The target was an antibiotic biosynthesis monooxygenase from Xanthomonadaceae.

Target sequence: MYGLIGSFKAAAEQREALLAILLENVSGMPGCLAYVVAEDPDDPDGIWITEVWDSADSHKASLAIPTVKDAIARAMPLIAGFGQRTETRPVGGLGLQAGA

Starting nanobody, numbered sequentially along the chain: EVQLLESGGGEVQPGGSLRLSCAASGFTFSDYYMSWYRQAPGKQREWVSTIHVGGNTYYAESVKGRFTISRDNAKNTLYLQMSSLRAEDTAVYYCAKIDDDSAVDYFDIDELFYWGQGTLVTVKP

The predicted pose of the binder on its target:
């Protein structure tokens, strides 16, 4: 399994719009086992995303999906800057897609 | 071909000022938001400031009130006016333009943006 934990800062007043875009394609990503989008409780513009994929190749392939590319293009103007990014090697957990 | 050429870096005393410039070519400059990032030795590249197409500006907390981003669309040039400089501001400063055709990791900023070569800013201790 291939994991990503990342943060970024929305442009002022744009966090709700950006969250909506990030959540558009949650069911259309082959190999995605978990995709969690969260607000940062300590930063009114902060967003955290936690992802788990069956492989790094599945994650890379998702970036080429037309609806994902369109969502990325619409999200970029709403992002002020990128924060932390950490790759992980998930070993299991509750809430991952069963029987995948 | 997208090209970004930073200039204006140099050595300054604490409390000093510098103005960075980024000459842009190979794309319609006025259609894109533009950003400054910086990288201190041994650290990850960090976001400094962004200016959107409509002129709205955004700053990292560490530079807010001291740095001013601006653009001149007629000259295809991005600026960063830096004042009240501190030792912590010592870094290579990069101009950044989003790569529209990126099929790489959304959180891999090295692959997500076109970058200039950088301009070194040194604030003396």
């Amino acid at each position: 399994m291939y994991g990503l934990i990342g943060s970024f800062k929305a442009a002022a007043e744009q966090r709700e719009a950006l969250l909506a875009i990030l959540l558009e394609n949650v069911s259309g990503m082959p190999g995605c086992l978990a995709y969690v989008v969260a607000e940062d409780p300590d930063d009114p513009d902060g967003i955290w995303i936690t992802e788990v994929w069956d492989s790094a190749d599945s994650h890379k392939a998702s970036l080429a999906i037309p609806t994902v590319k369109d969502a990325i293009a619409r999200a970029m103007p709403l992002i002020a800057g990128f924060g932390q990014r950490t790759e992980t090697r998930p070993v299991g957990g509750l809430g991952l897609q069963a029987g995948a | 071909e997208v090209q970004l050429l930073e200039s204006g870096g140099g050595e300054v005393q604490p409390g000093g000022s510098l103005r960075l410039s980024c000459a842009a070519s190979g794309f319609t400059f006025s259609d894109y938001y533009m950003s400054w990032y910086r990288q201190a030795p041994g650290k990850q590249r960090e976001w400094v400031s962004t200016i959107h197409v409509g002129g709205n500006t955004y700053y990292a907390e560490s530079v807010k009130g001291r740095f001013t981003i601006s653009r001149d669309n007629a000259k295809n040039t991005l600026y960063l006016q830096m004042s009240s400089l501190r030792a912590e501001d010592t870094a290579v400063y990069y101009c950044a333009k989003i790569d529209d055709d990126s099929a790489v990791d959304y959180f891999d900023i090295d692959e997500l943006f076109y970058w200039g070569q950088g301009t070194l800013v040194t604030v003396k201790p």

All structures and effects on binding described here were computed, so they are plausible estimates rather than measurements.

The first design carried I98Y in the binder's CDR3, and its large predicted gain made it the template for further substitutions. Both isoleucine and tyrosine rested against M76 on a target helix, but an aromatic face may suit the polarizable methionine side chain better. Elsewhere, binder H52 gained a hydrogen bond to the backbone of target I79, and binder D105 gained one to target H59, so some of the benefit may have been indirect.

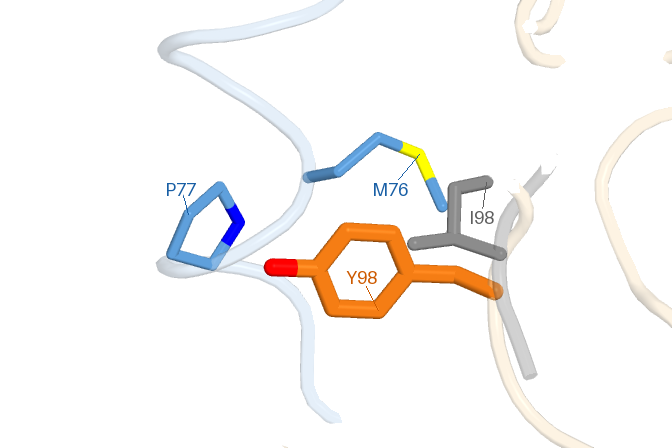
I98Y beside target M76 and P77, with the old side chain in gray, the new one in orange and target residues in blue. Dashes in these pictures mark polar contacts in a single prediction; the description keeps to bonds found in a majority of the models.

Y98W with D105S ranked worse than the template. Tryptophan reached beyond target M76 to A73 and P77. Serine kept contact with target L63 and removed a negative charge near E51, but gave up the hydrogen bond to H59. The wider coverage of the helix did not secure a net benefit, although neither substitution could be blamed individually.

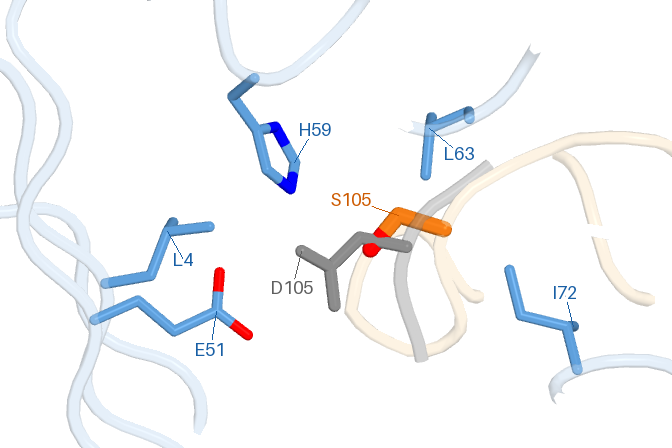
D105S among target E51, H59, L63 and I72.

V104G with F113Y gave a predicted gain, and both entered the template. Binder position 104 only grazed target L63 and I72 as either valine or glycine, while both rings at 113 lay against target M76 and F82. These unchanged contacts did not explain the gain.

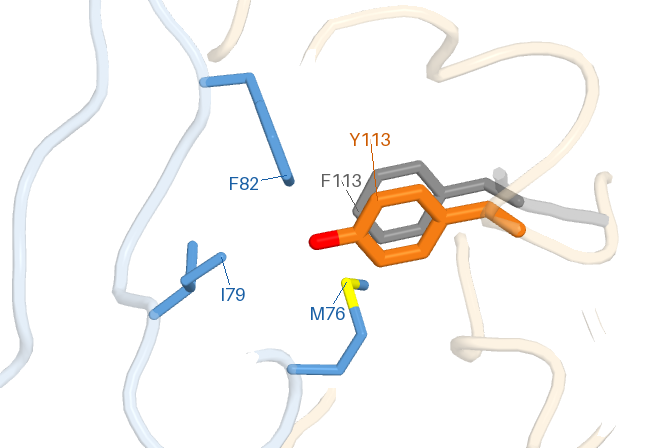
F113Y beside target M76, I79 and F82.

Predicted affinity was much lower with Y33F and F107L. In CDR1, phenylalanine lacked the hydroxyl through which Y33 had hydrogen-bonded to the backbone of target M76. In CDR3, the smaller leucine still met target G6, F8 and R85 but no longer reached S7 or I49. A new salt bridge between binder D108 and target R85 evidently did not compensate.

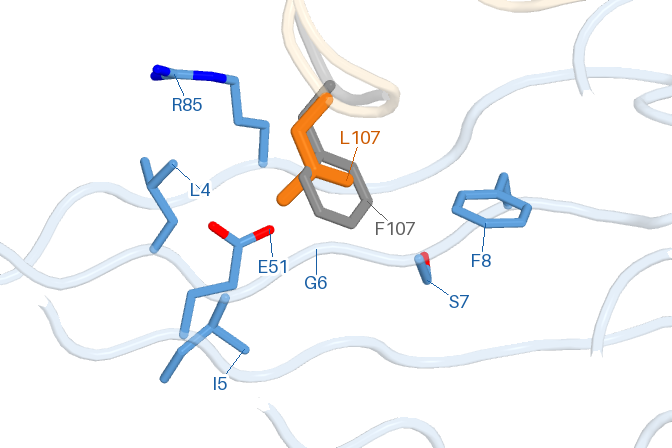
F107L near target G6, S7, F8 and R85.

Y33F alone also produced a large predicted loss. The ring lay against target M76 and P77, but its hydrogen bond was gone, as were those from binder Y37 and H52 to the target backbone at F82 and I79. Since the two side chains differ only by a hydroxyl, that group probably helped to align the surrounding interface as well as making its own bond.

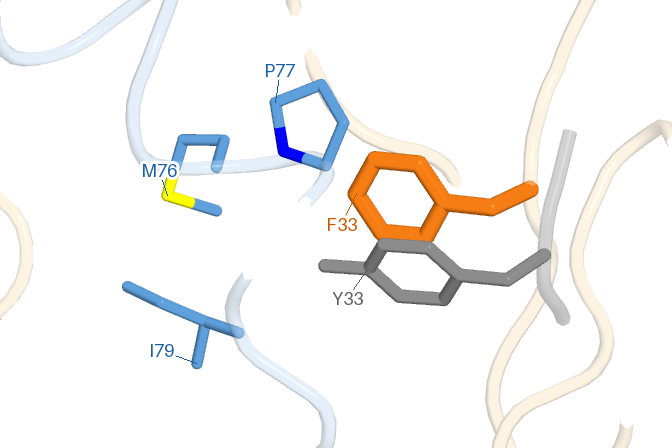
Y33F beside target M76, P77 and I79.

The design combining Y58E and Y113A ranked far worse. Glutamate in CDR2 preserved a hydrogen bond to the backbone of target A12 but lost the ring's packing against that residue. Alanine at 113 was too short to reach target M76 and F82. Both substitutions withdrew aromatic surface from nonpolar parts of the target, and either could have been costly.

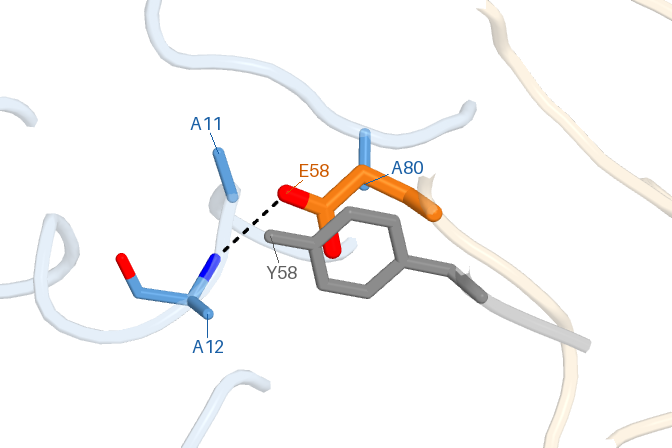
Y58E beside target A11, A12 and A80.

With D105S and Y106L, predicted affinity was higher, and this design became the template. Y106 had touched target L22 and I72, whereas leucine settled against the strand residues F8 and F82, whose rings are natural partners for a branched hydrocarbon. Serine again kept target L63 and released H59. Binder F107 shifted toward target L4 and I5, and the backbone of binder R45 gained a hydrogen bond to target R85. The gain may have come from this resettling of CDR3, but it could not be assigned to either substitution alone.

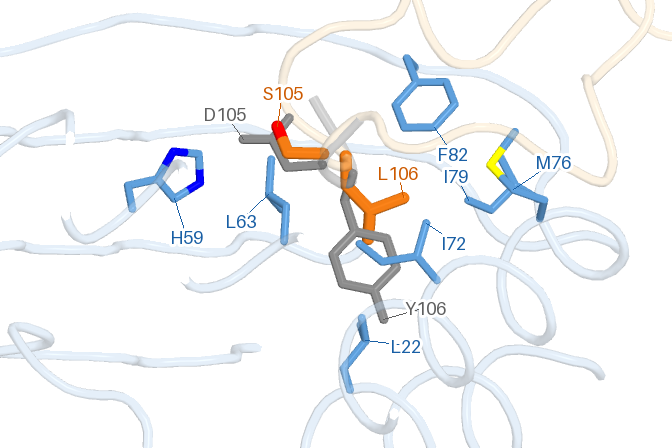
Y106L and D105S among target L22, H59, L63, I72 and F82.

Y33F together with S105H brought a predicted loss. Histidine reached further than serine, hydrogen-bonding to target S62 and the backbone of H59. However, position 33 again lost its bond to target M76, and the binder's framework residues Y37, Q44 and R45 lost theirs to target F82 and R85. Given the earlier result for Y33F alone, the histidine was not necessarily at fault.

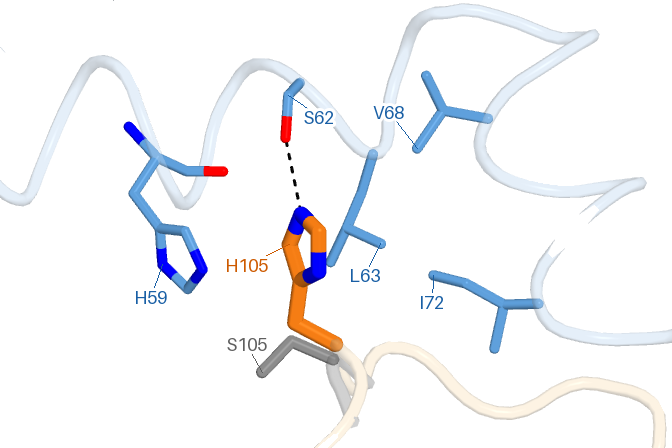
S105H near target H59, S62 and L63.

I109F lowered predicted affinity sharply. Phenylalanine met the same target residues as isoleucine, F82 and R85, but binder L112 came away from F82, and the backbone hydrogen bond to R85 passed from binder R45 to F107. The larger, rigid ring may have crowded a cluster of side chains that already fitted closely.

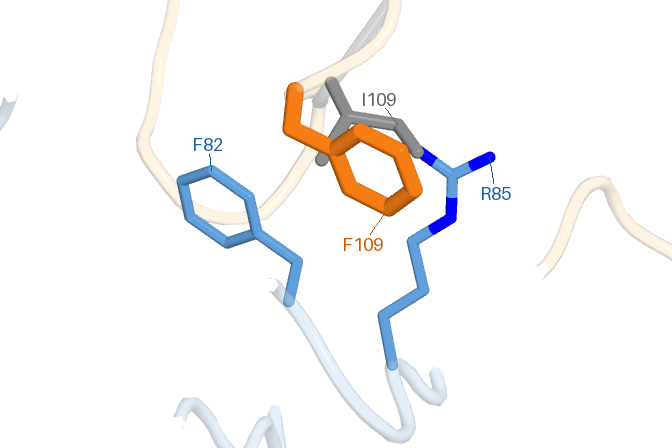
I109F beside target F82 and R85.

Y33E with Y98L ranked far worse than the template. No reliable pose was predicted, so the new contacts could not be described. The design had given up both tyrosines lying over target M76 and P77, which suggested that this helical patch was an important anchor.

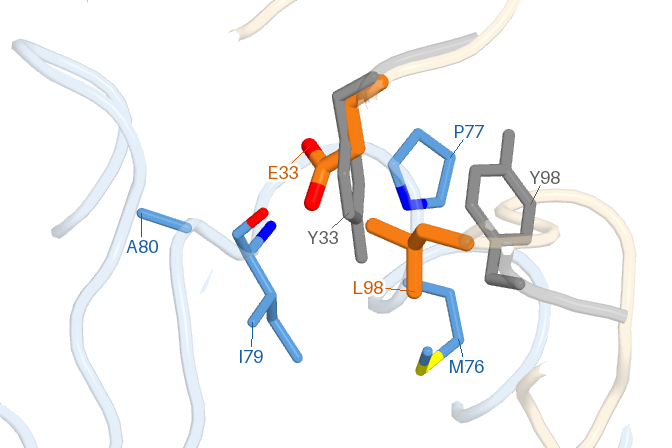
Y33E and Y98L, with the variant laid onto the template's pose, near target M76, P77, I79 and A80.

A predicted loss followed from S105K alone. Lysine retained target L63 and added contact with H59, but the neighboring binder F107 shifted, and binder Q44 and R45 lost their hydrogen bonds to target R85. The same bonds had disappeared in the design containing S105H, so a larger side chain here may have displaced the binder from that strand.

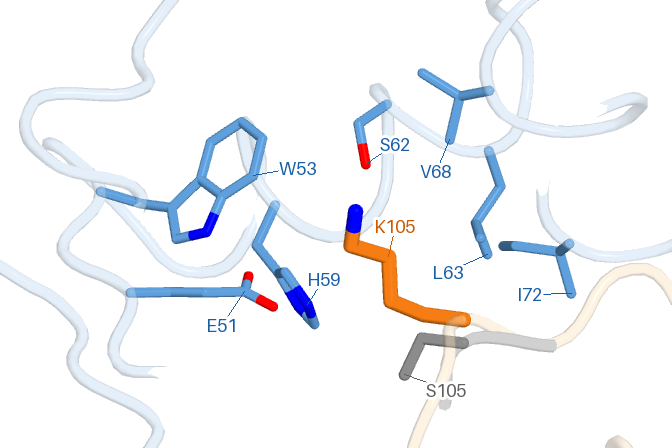
S105K among target E51, W53, H59 and L63.

N56A with Y113L gave a large predicted loss. Binder position 56 had no persistent contact with the target before or after. Leucine at 113 merely brushed target M76 and left F82, whose backbone also lost its hydrogen bond from binder Y37. As in the design containing Y113A, the missing aromatic ring was a plausible cause, though it was not tested in isolation.

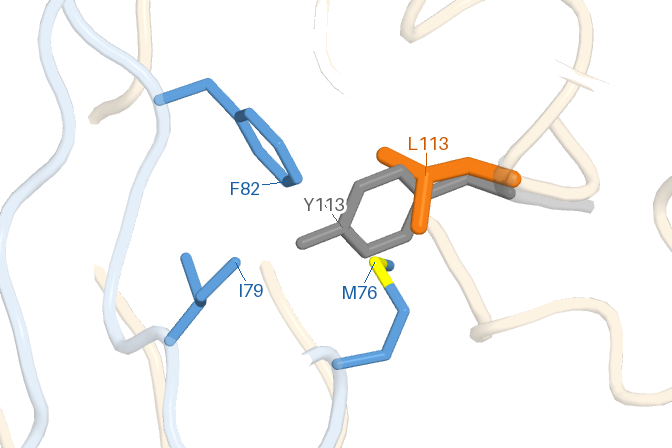
Y113L beside target M76, I79 and F82.

Predicted affinity fell steeply with Y58L and I109E. Leucine made only glancing contacts where Y58 had covered target A11, A12 and A80 and bonded to the A12 backbone. Glutamate at 109 stayed against target F82 but lost R85, leaving a charge beside a hydrophobic ring with no salt bridge to the target. The whole binder shifted, and its Y33, Y37 and Q44 lost their hydrogen bonds to the target backbone.

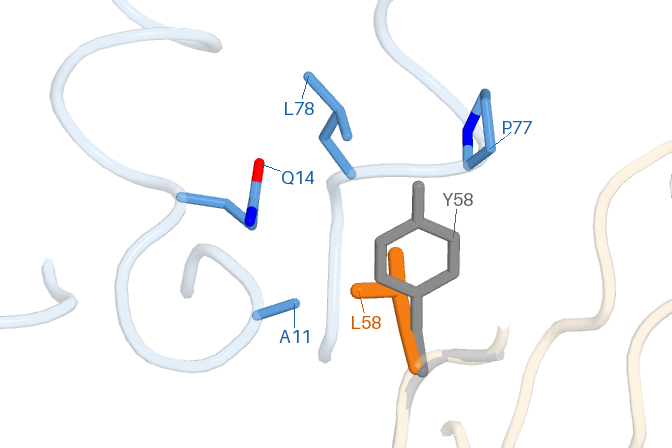
Y58L, with the template laid onto the new pose, near target A11, Q14, P77 and L78.

The single substitution Y98R ranked far worse. In this template the tyrosine spanned target M76 and P77, whereas arginine touched only M76. Binder Y58 also lost its hydrogen bond to target A12. A flexible, charged side chain was probably a poor replacement for a flat ring on this nonpolar stretch of helix.

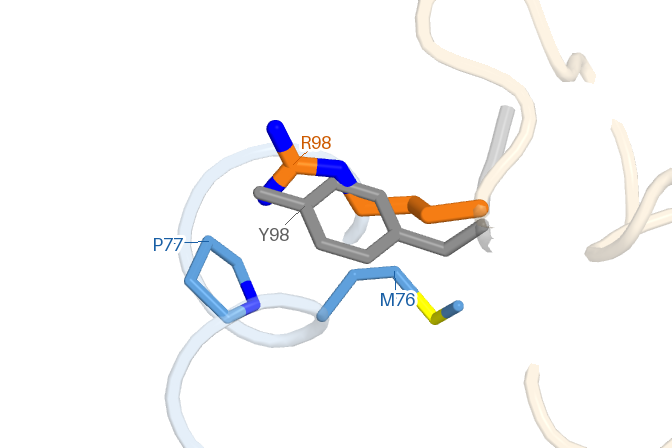
Y98R beside target M76 and P77.

H52K with L106F had lower predicted affinity than the template. Lysine hydrogen-bonded to the target backbone at I79 as well as P77 but lost the histidine's contact with A11. Phenylalanine kept target F8 and F82 and added L22, I72, M76 and I79. Meanwhile, binder Y33 lost its bond to M76 and its contact with P77, which may have outweighed the added packing.

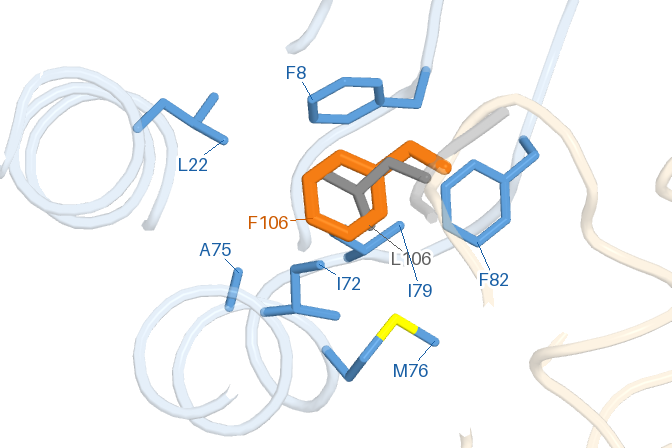
L106F among target F8, L22, I72, M76, I79 and F82.

Y33F with N56S produced a large predicted loss. Serine, like asparagine, made no lasting contact with the target. As in every design containing Y33F, the hydrogen bonds from binder positions 33 and 37 to target M76 and F82 were absent, making the missing hydroxyl the likely cause.

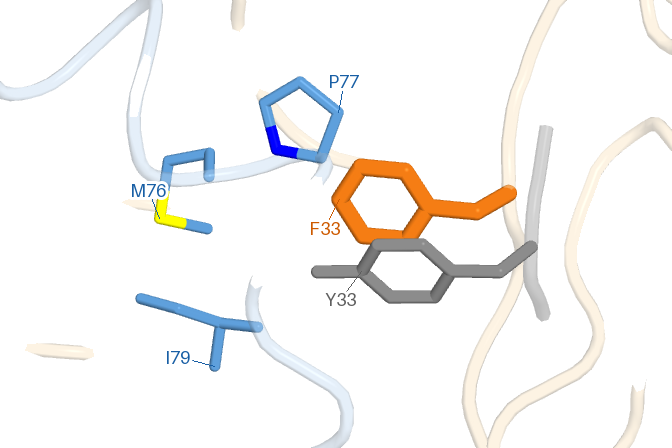
Y33F near target M76, P77 and I79.

The best design overall carried I98Y, V104G, D105S, Y106L and F113Y. It ranked far better than the starting nanobody, and its interface was predicted with confidence.

Final sequence: EVQLLESGGGEVQPGGSLRLSCAASGFTFSDYYMSWYRQAPGKQREWVSTIHVGGNTYYAESVKGRFTISRDNAKNTLYLQMSSLRAEDTAVYYCAKYDDDSAGSLFDIDELYYWGQGTLVTVKP

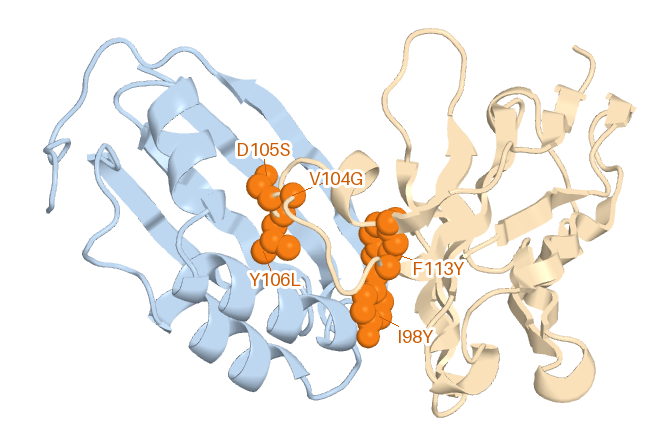
The final complex, with the target in pale blue, the binder in pale orange and side chains that differ from the start as orange spheres.

The predictions favored a binder that covered the target's nonpolar surface around M76, P77 and F82 while hydrogen-bonding to the nearby backbone. Single substitutions gave the clearest preferences: tyrosine at binder position 33 for its hydroxyl, tyrosine over isoleucine or arginine at 98, isoleucine over phenylalanine at 109, and serine over lysine at 105. Paired substitutions pointed less directly to tyrosine at 58 against the target's A11 and A12 loop, leucine at 106 against target F8 and F82, phenylalanine at 107 on the target's strands, and an aromatic ring at 113 across target M76 and F82. Binder Y37, Q44, R45, W47 and T50, which were never varied, supplied hydrogen bonds along the target from A80 to R85.

The predictions disfavored designs that removed the Y33 hydroxyl, replaced the rings at 58, 107 or 113 with smaller side chains, or placed charges on the nonpolar patches. Designs with larger side chains at 98, 105 or 106 also ranked worse despite reaching more of the target, in each case with hydrogen bonds lost elsewhere in the interface.